The target is a bacterial HIT domain-containing protein.

Target sequence: MTCIFCQILARELPGEILYEDEDLGVIRDVNPEAPVHLLIIPKRHFDSMNSLDEKTAQIAAKMFLAAKKMAEAHGIQSGYKVLINNGMGAGQQVRHLHMHLMGGWERRQGRR

Starting minibinder: SFLDYLSPDDRALYRRFERDGPRMKSQAERIKRLWERIVAVGRAHPELKAEVLEAFRRLGRFLYEELGMSYAEMSRLLVALQ

The two are predicted to dock like this:
Amino acid sequence: MTCIFCQILARELPGEILYEDEDLGVIRDVNPEAPVHLLIIPKRHFDSMNSLDEKTAQIAAKMFLAAKKMAEAHGIQSGYKVLINNGMGAGQQVRHLHMHLMGGWERRQGRR
Amino acid sequence: SFLDYLSPDDRALYRRFERDGPRMKSQAERIKRLWERIVAVGRAHPELKAEVLEAFRRLGRFLYEELGMSYAEMSRLLVALQ
């Protein structure tokens, strides 16, 4: 197994797992593009959305619910983006399905 | 040890990284190239792959948490090591 996300979620490589259940884990992106930038990653290896079928598609719903939970936990529920870069042509650089959760741009502008 | 296959300069750099990884951000490119050479040793000497992977497990967080190595860069190193 040579996938970095599989190894982090299996604790074979170090990584800060912020949330975990039996189906997925959530880690911080190490090169953030937003004040909050998390990666929501299925524990089962799928190369991309192209590897999903009707029997495995339910992972997508779990990923959306994890994004909602994490947005609340990180104080960005008022505005966040979710993004999947699907395939190398769209900028996918690790061949393991993952969803970016990004937000927090308003936290620097005079929170009260 | 894979250290025996490194130049004296690379061995010294590895020992510094082992001690001071969080404080070596100014040397990030040297450290990234060092890890490419360590992976090359593990690829060339299959009996050392477990030792190289264990070093990754022990020190890998400093590569991406402190030195800014992306998950894509880390993934390429792991694929190269097998």

All structures and effects on binding described here came from a prediction model, not from laboratory measurements.

The first variant put leucine in place of the binder's Tyr64, and it roughly tied with its parent, the starting design, on predicted affinity. On helix 3, the tyrosine had hydrogen-bonded to the backbone of target Pro14 and rested against Val30. Leucine only grazed Pro14, so the contacts did not explain the tie. Tyr64 stayed.

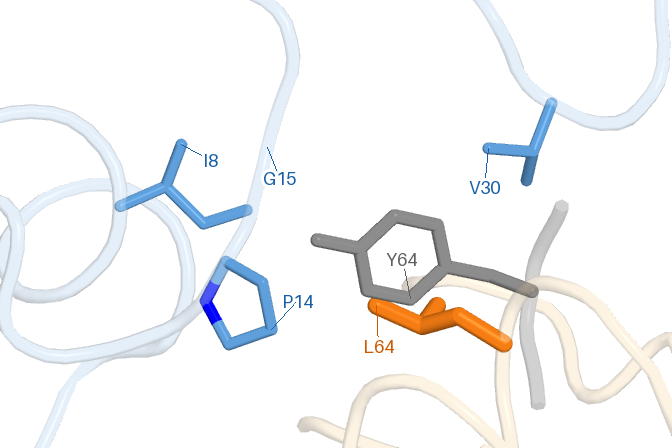
Leucine (orange) in place of Tyr64 (gray), with target Ile8, Pro14, Gly15 and Val30 in blue. Throughout, dashed lines are the polar contacts of just the one model drawn; only those that persist from model to model count as bonds in the text.

With isoleucine in place of Gly68, predicted binding went down. This loop glycine had lightly touched target Asn31, and the variant could not be placed on the target with confidence. A branched side chain may have suited the turn poorly.

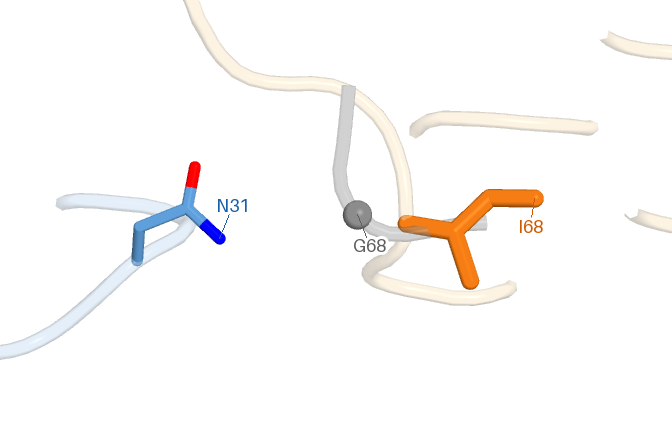
Isoleucine in place of Gly68, with target Asn31.

Valine in place of Tyr71 was a predicted regression from the parent. From helix 4, the ring had nestled among target Ile4, Phe5, Ile8, Ile27, Val30 and Leu39. Valine was probably too short to fill that hydrophobic pocket, and no reliable binding mode emerged.

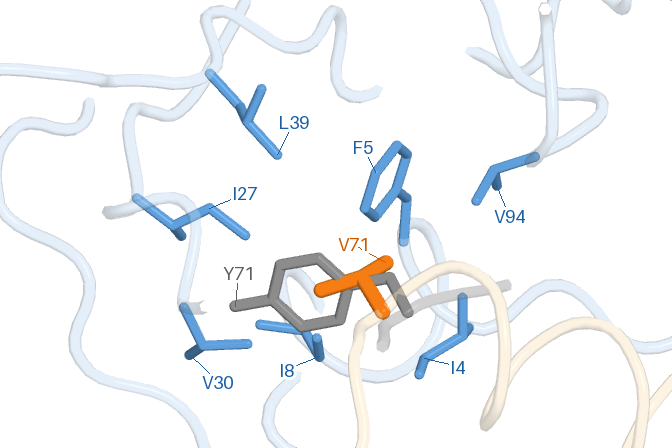
Valine in place of Tyr71, with target Ile4, Phe5, Ile8, Ile27, Val30 and Leu39.

The variant with lysine in place of Phe56 won on predicted affinity by a wide margin. On helix 3, phenylalanine had only brushed target Leu13, while lysine lightly touched Gln7, Glu12, Leu13 and Pro14. The clearer gains lay nearby: binder Lys49 formed a salt bridge with target Glu12, binder Leu53 leaned on that same glutamate, and binder Arg57 hydrogen-bonded to the backbone of target Arg11. A positive charge may have helped the helix settle beside the acidic side chain. This variant became the parent.

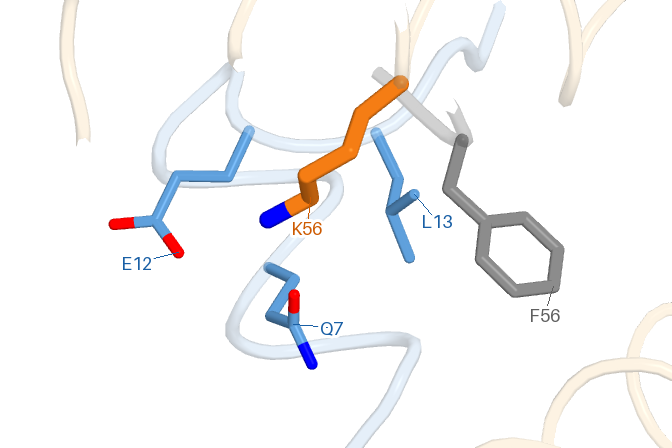
Lysine in place of Phe56, with target Gln7, Glu12 and Leu13.

With leucine in place of Phe62, modelled binding fell sharply. Neither residue at this helix 3 position kept steady contact with the target, yet binder Lys49 lost its salt bridge and Tyr64 its hydrogen bond, although Lys56 gained contact with target Leu13. The ring perhaps supported the binder's own fold.

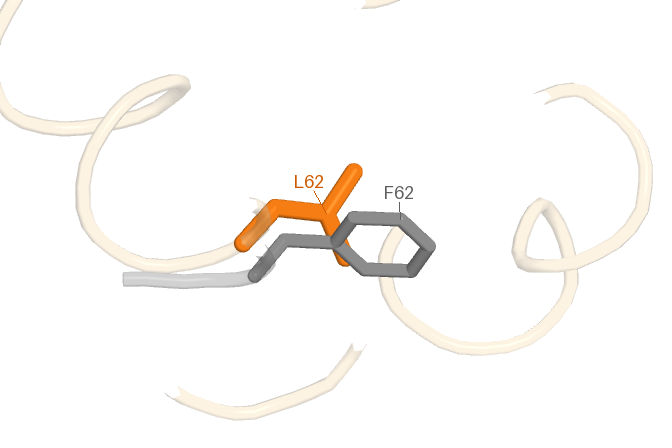
Leucine in place of Phe62, with no target residue close enough to draw.

Alanine in place of Ser75, on helix 4, was a large step back in computed affinity. Both residues sat against target Ile4, and binder Lys56 even gained contact with target Leu13. The hydroxyl may have mattered, but the contacts did not show how.

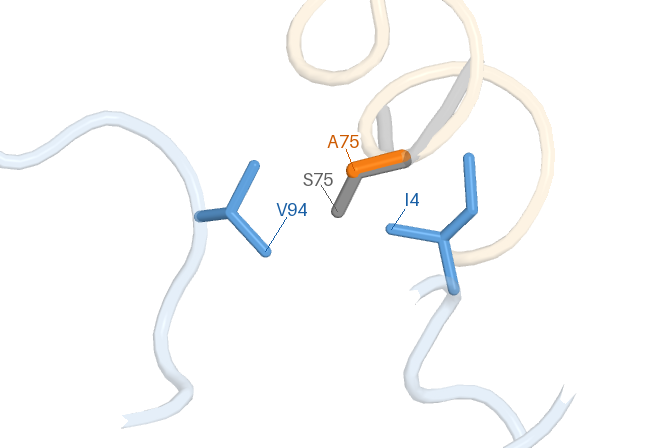
Alanine in place of Ser75, with target Ile4 and Val94.

Arginine in place of Leu53 beat the parent on predicted affinity. Leucine had lain against target Glu12 from helix 3, and arginine kept that contact while adding a salt bridge. Binder Lys56 also paired with Glu12, and binder Arg57 gained a hydrogen bond to the backbone of target Leu13. Arginine likely suited the spot because it offers both a hydrocarbon stem and a complementary charge. The mutation was carried forward alongside Lys56.

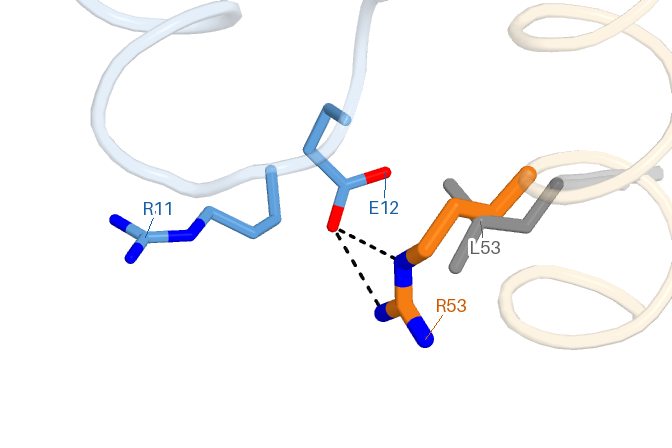
Arginine in place of Leu53, with target Arg11 and Glu12.

When leucine in place of Tyr64 was tried on this new parent, predicted binding dropped steeply. The hydrogen bond to target Pro14 vanished, and leucine only skimmed Pro14 and Val30. Binder Lys49, Tyr71 and Leu78 lost contacts with target Glu12, Asp29 and Ile4, respectively, though Lys56 gained a hydrogen bond to target Gln7. The cost of this mutation apparently depended on the rest of the sequence.

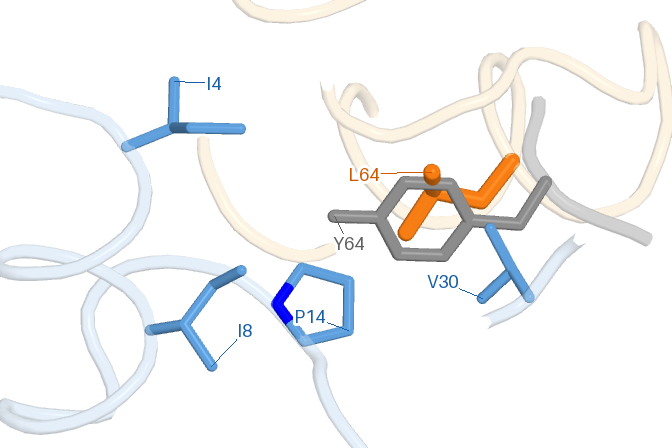
Leucine in place of Tyr64, with target Ile4, Ile8, Pro14 and Val30.

Methionine in place of Ala72 was a setback for modelled binding. Both side chains reached target Gln93 from helix 4, so the extra length found no new partner. At target Glu12, binder Arg57 gained a contact while Lys49 lost its salt bridge, possibly a poor trade.

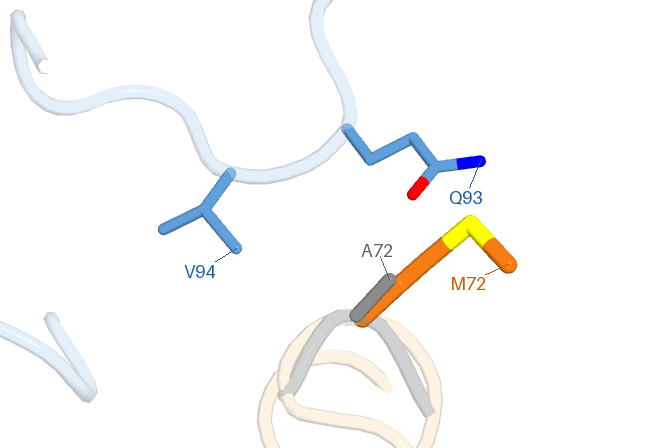
Methionine in place of Ala72, with target Gln93 and Val94.

Isoleucine in place of Gly68, retried on the current parent, lost heavily on predicted affinity. Either residue made only glancing contact with target Asn31, leaving the loss unexplained at the interface. Both attempts fit a loop that needed glycine's backbone freedom.

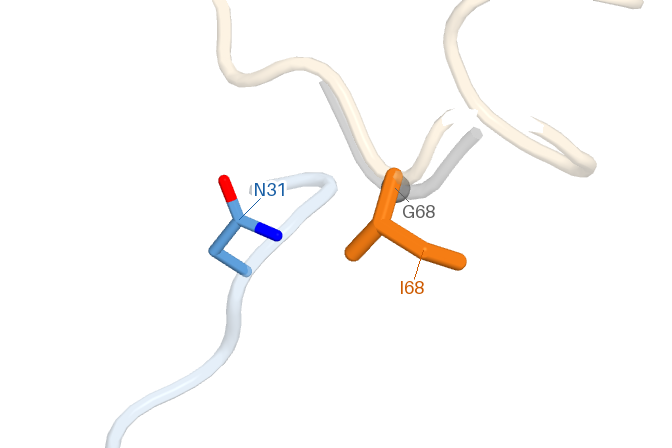
Isoleucine in place of Gly68, with target Asn31.

With methionine in place of Arg61, on helix 3, computed binding went down. Both residues pressed against target Pro14, so the contacts gave no reason. The lost positive charge was one possible cause.

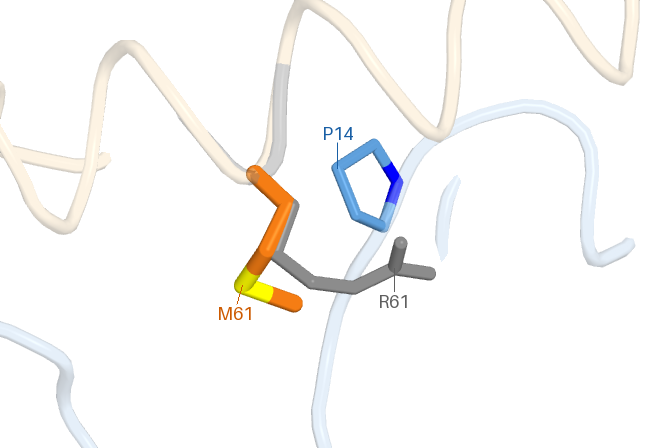
Methionine in place of Arg61, with target Pro14.

Phenylalanine in place of Trp35 was a predicted improvement on the parent. Both rings met target Leu13 from helix 2. Binder Lys56 gained a hydrogen bond to target Gln7, while Lys49 lost its salt bridge, suggesting that this bridge was dispensable. The smaller, wholly nonpolar ring may have fitted better against the leucine. This variant became the parent.

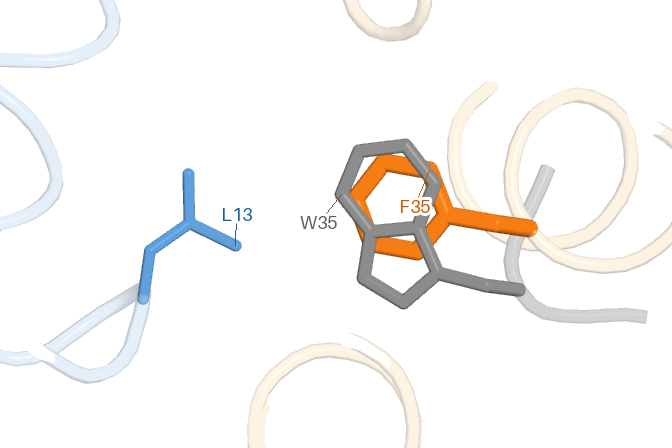
Phenylalanine in place of Trp35, with target Leu13.

Tyrosine in place of the new Phe35 lost to the parent by a long way on predicted affinity. Where phenylalanine had rested on target Leu13, this variant gave no trustworthy bound arrangement. The only addition was a hydroxyl, which may have lacked room or a hydrogen-bonding partner.

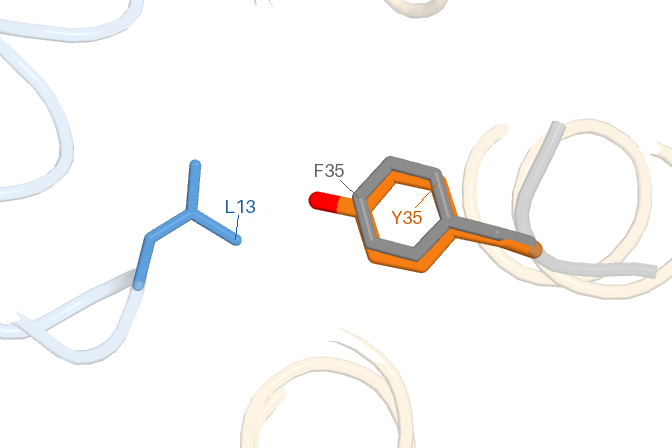
Tyrosine in place of Phe35, with target Leu13.

With glutamine in place of Phe35, predicted binding fell a long way. Glutamine scarcely reached target Leu13, and binder Leu78 lost that contact too. Binder Arg61 came away from target Pro14, and Tyr64 lost its hydrogen bond there. Together, the substitutions suggested a preference for a compact, nonpolar ring at position 35.

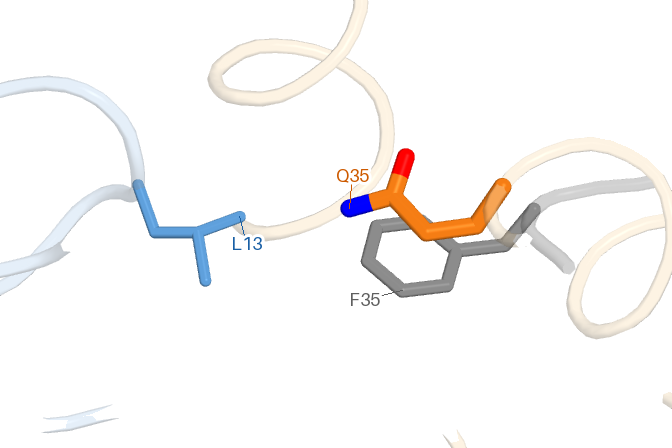
Glutamine in place of Phe35, with target Leu13.

Arginine in place of Ser70 was a regression in modelled affinity. This loop serine had used its backbone to hydrogen-bond with target Asn31, whereas arginine merely lay against it. Binder Tyr64 also lost its hydrogen bond, and Gln82 its contact with target Thr2, so the added bulk may have shifted the binder.

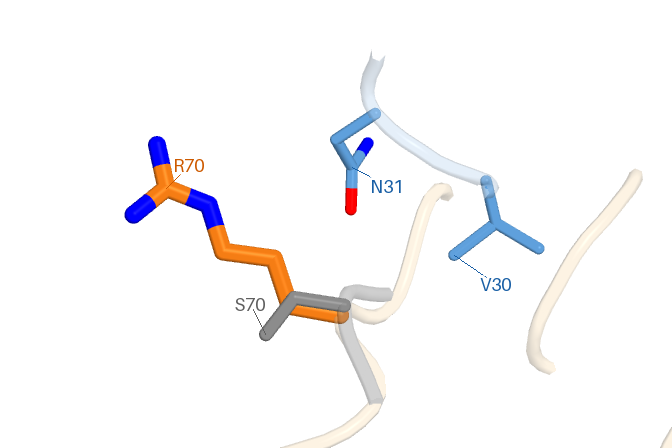
Arginine in place of Ser70, with target Val30 and Asn31.

Leucine in place of Ser75 trailed far behind the parent on predicted affinity. Serine had sat against target Ile4, but with leucine the binder's placement became uncertain. Crowding alone would not account for the earlier alanine result, so the position probably favored something both small and polar.

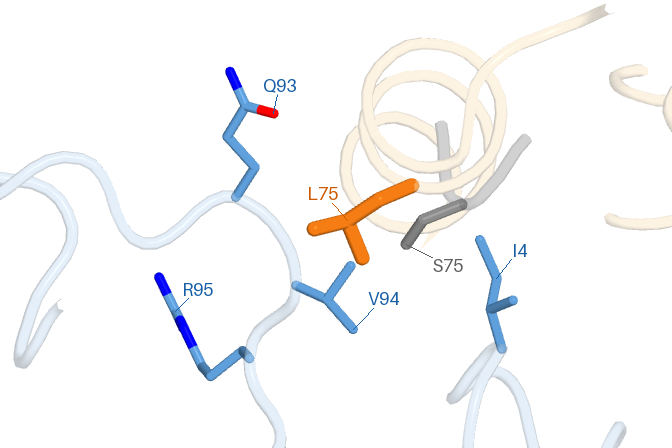
Leucine in place of Ser75, with target Ile4, Gln93, Val94 and Arg95.

The best design overall carried Phe35, Arg53 and Lys56, and was predicted to bind far better than the start, with a confidently modelled interface.

Final sequence: SFLDYLSPDDRALYRRFERDGPRMKSQAERIKRLFERIVAVGRAHPELKAEVREAKRRLGRFLYEELGMSYAEMSRLLVALQ

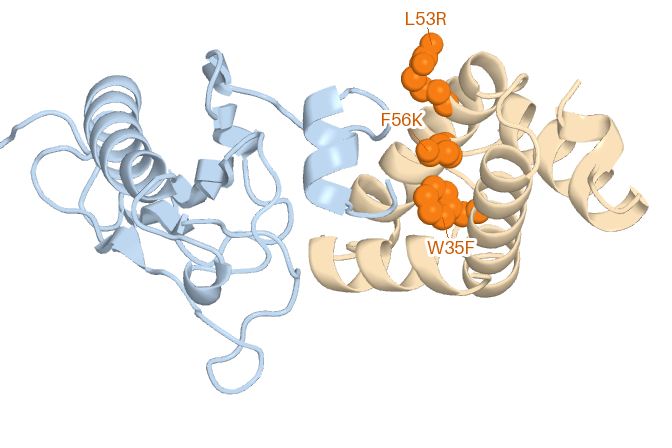
The final complex, with the target in pale blue, the binder in pale orange and the side chains that differ from the start as orange spheres.

For this target, the predictions favored a large aromatic residue, Tyr71, in the hydrophobic pocket around target Phe5, Ile8, Ile27 and Leu39, where it also hydrogen-bonded to the backbone of Arg28. Binder Met74 and Leu78 covered target Ile4 alongside it. Along the target loop from Arg11 to Pro14, they favored long, positive side chains on helix 3: Arg53 pairing with Glu12, Lys56 lying on Leu13 and reaching Gln7, Arg57 bonding to the backbone, and Arg61 resting on Pro14. Binder Tyr64 supplied both a ring and a hydrogen bond at Pro14, and Phe35 was the best partner tried for Leu13 at its position.

They also favored keeping the binder's Gly68 and Ser70 beside target Asn31, a small Ala72, a small polar Ser75, and Phe62 despite its lack of steady target contact. The changes to avoid, by these predictions, were extra bulk at those small positions, loss of the Ser75 hydroxyl or the Arg61 charge, polar groups at position 35, and aliphatic replacements for the rings at 62, 64 and 71.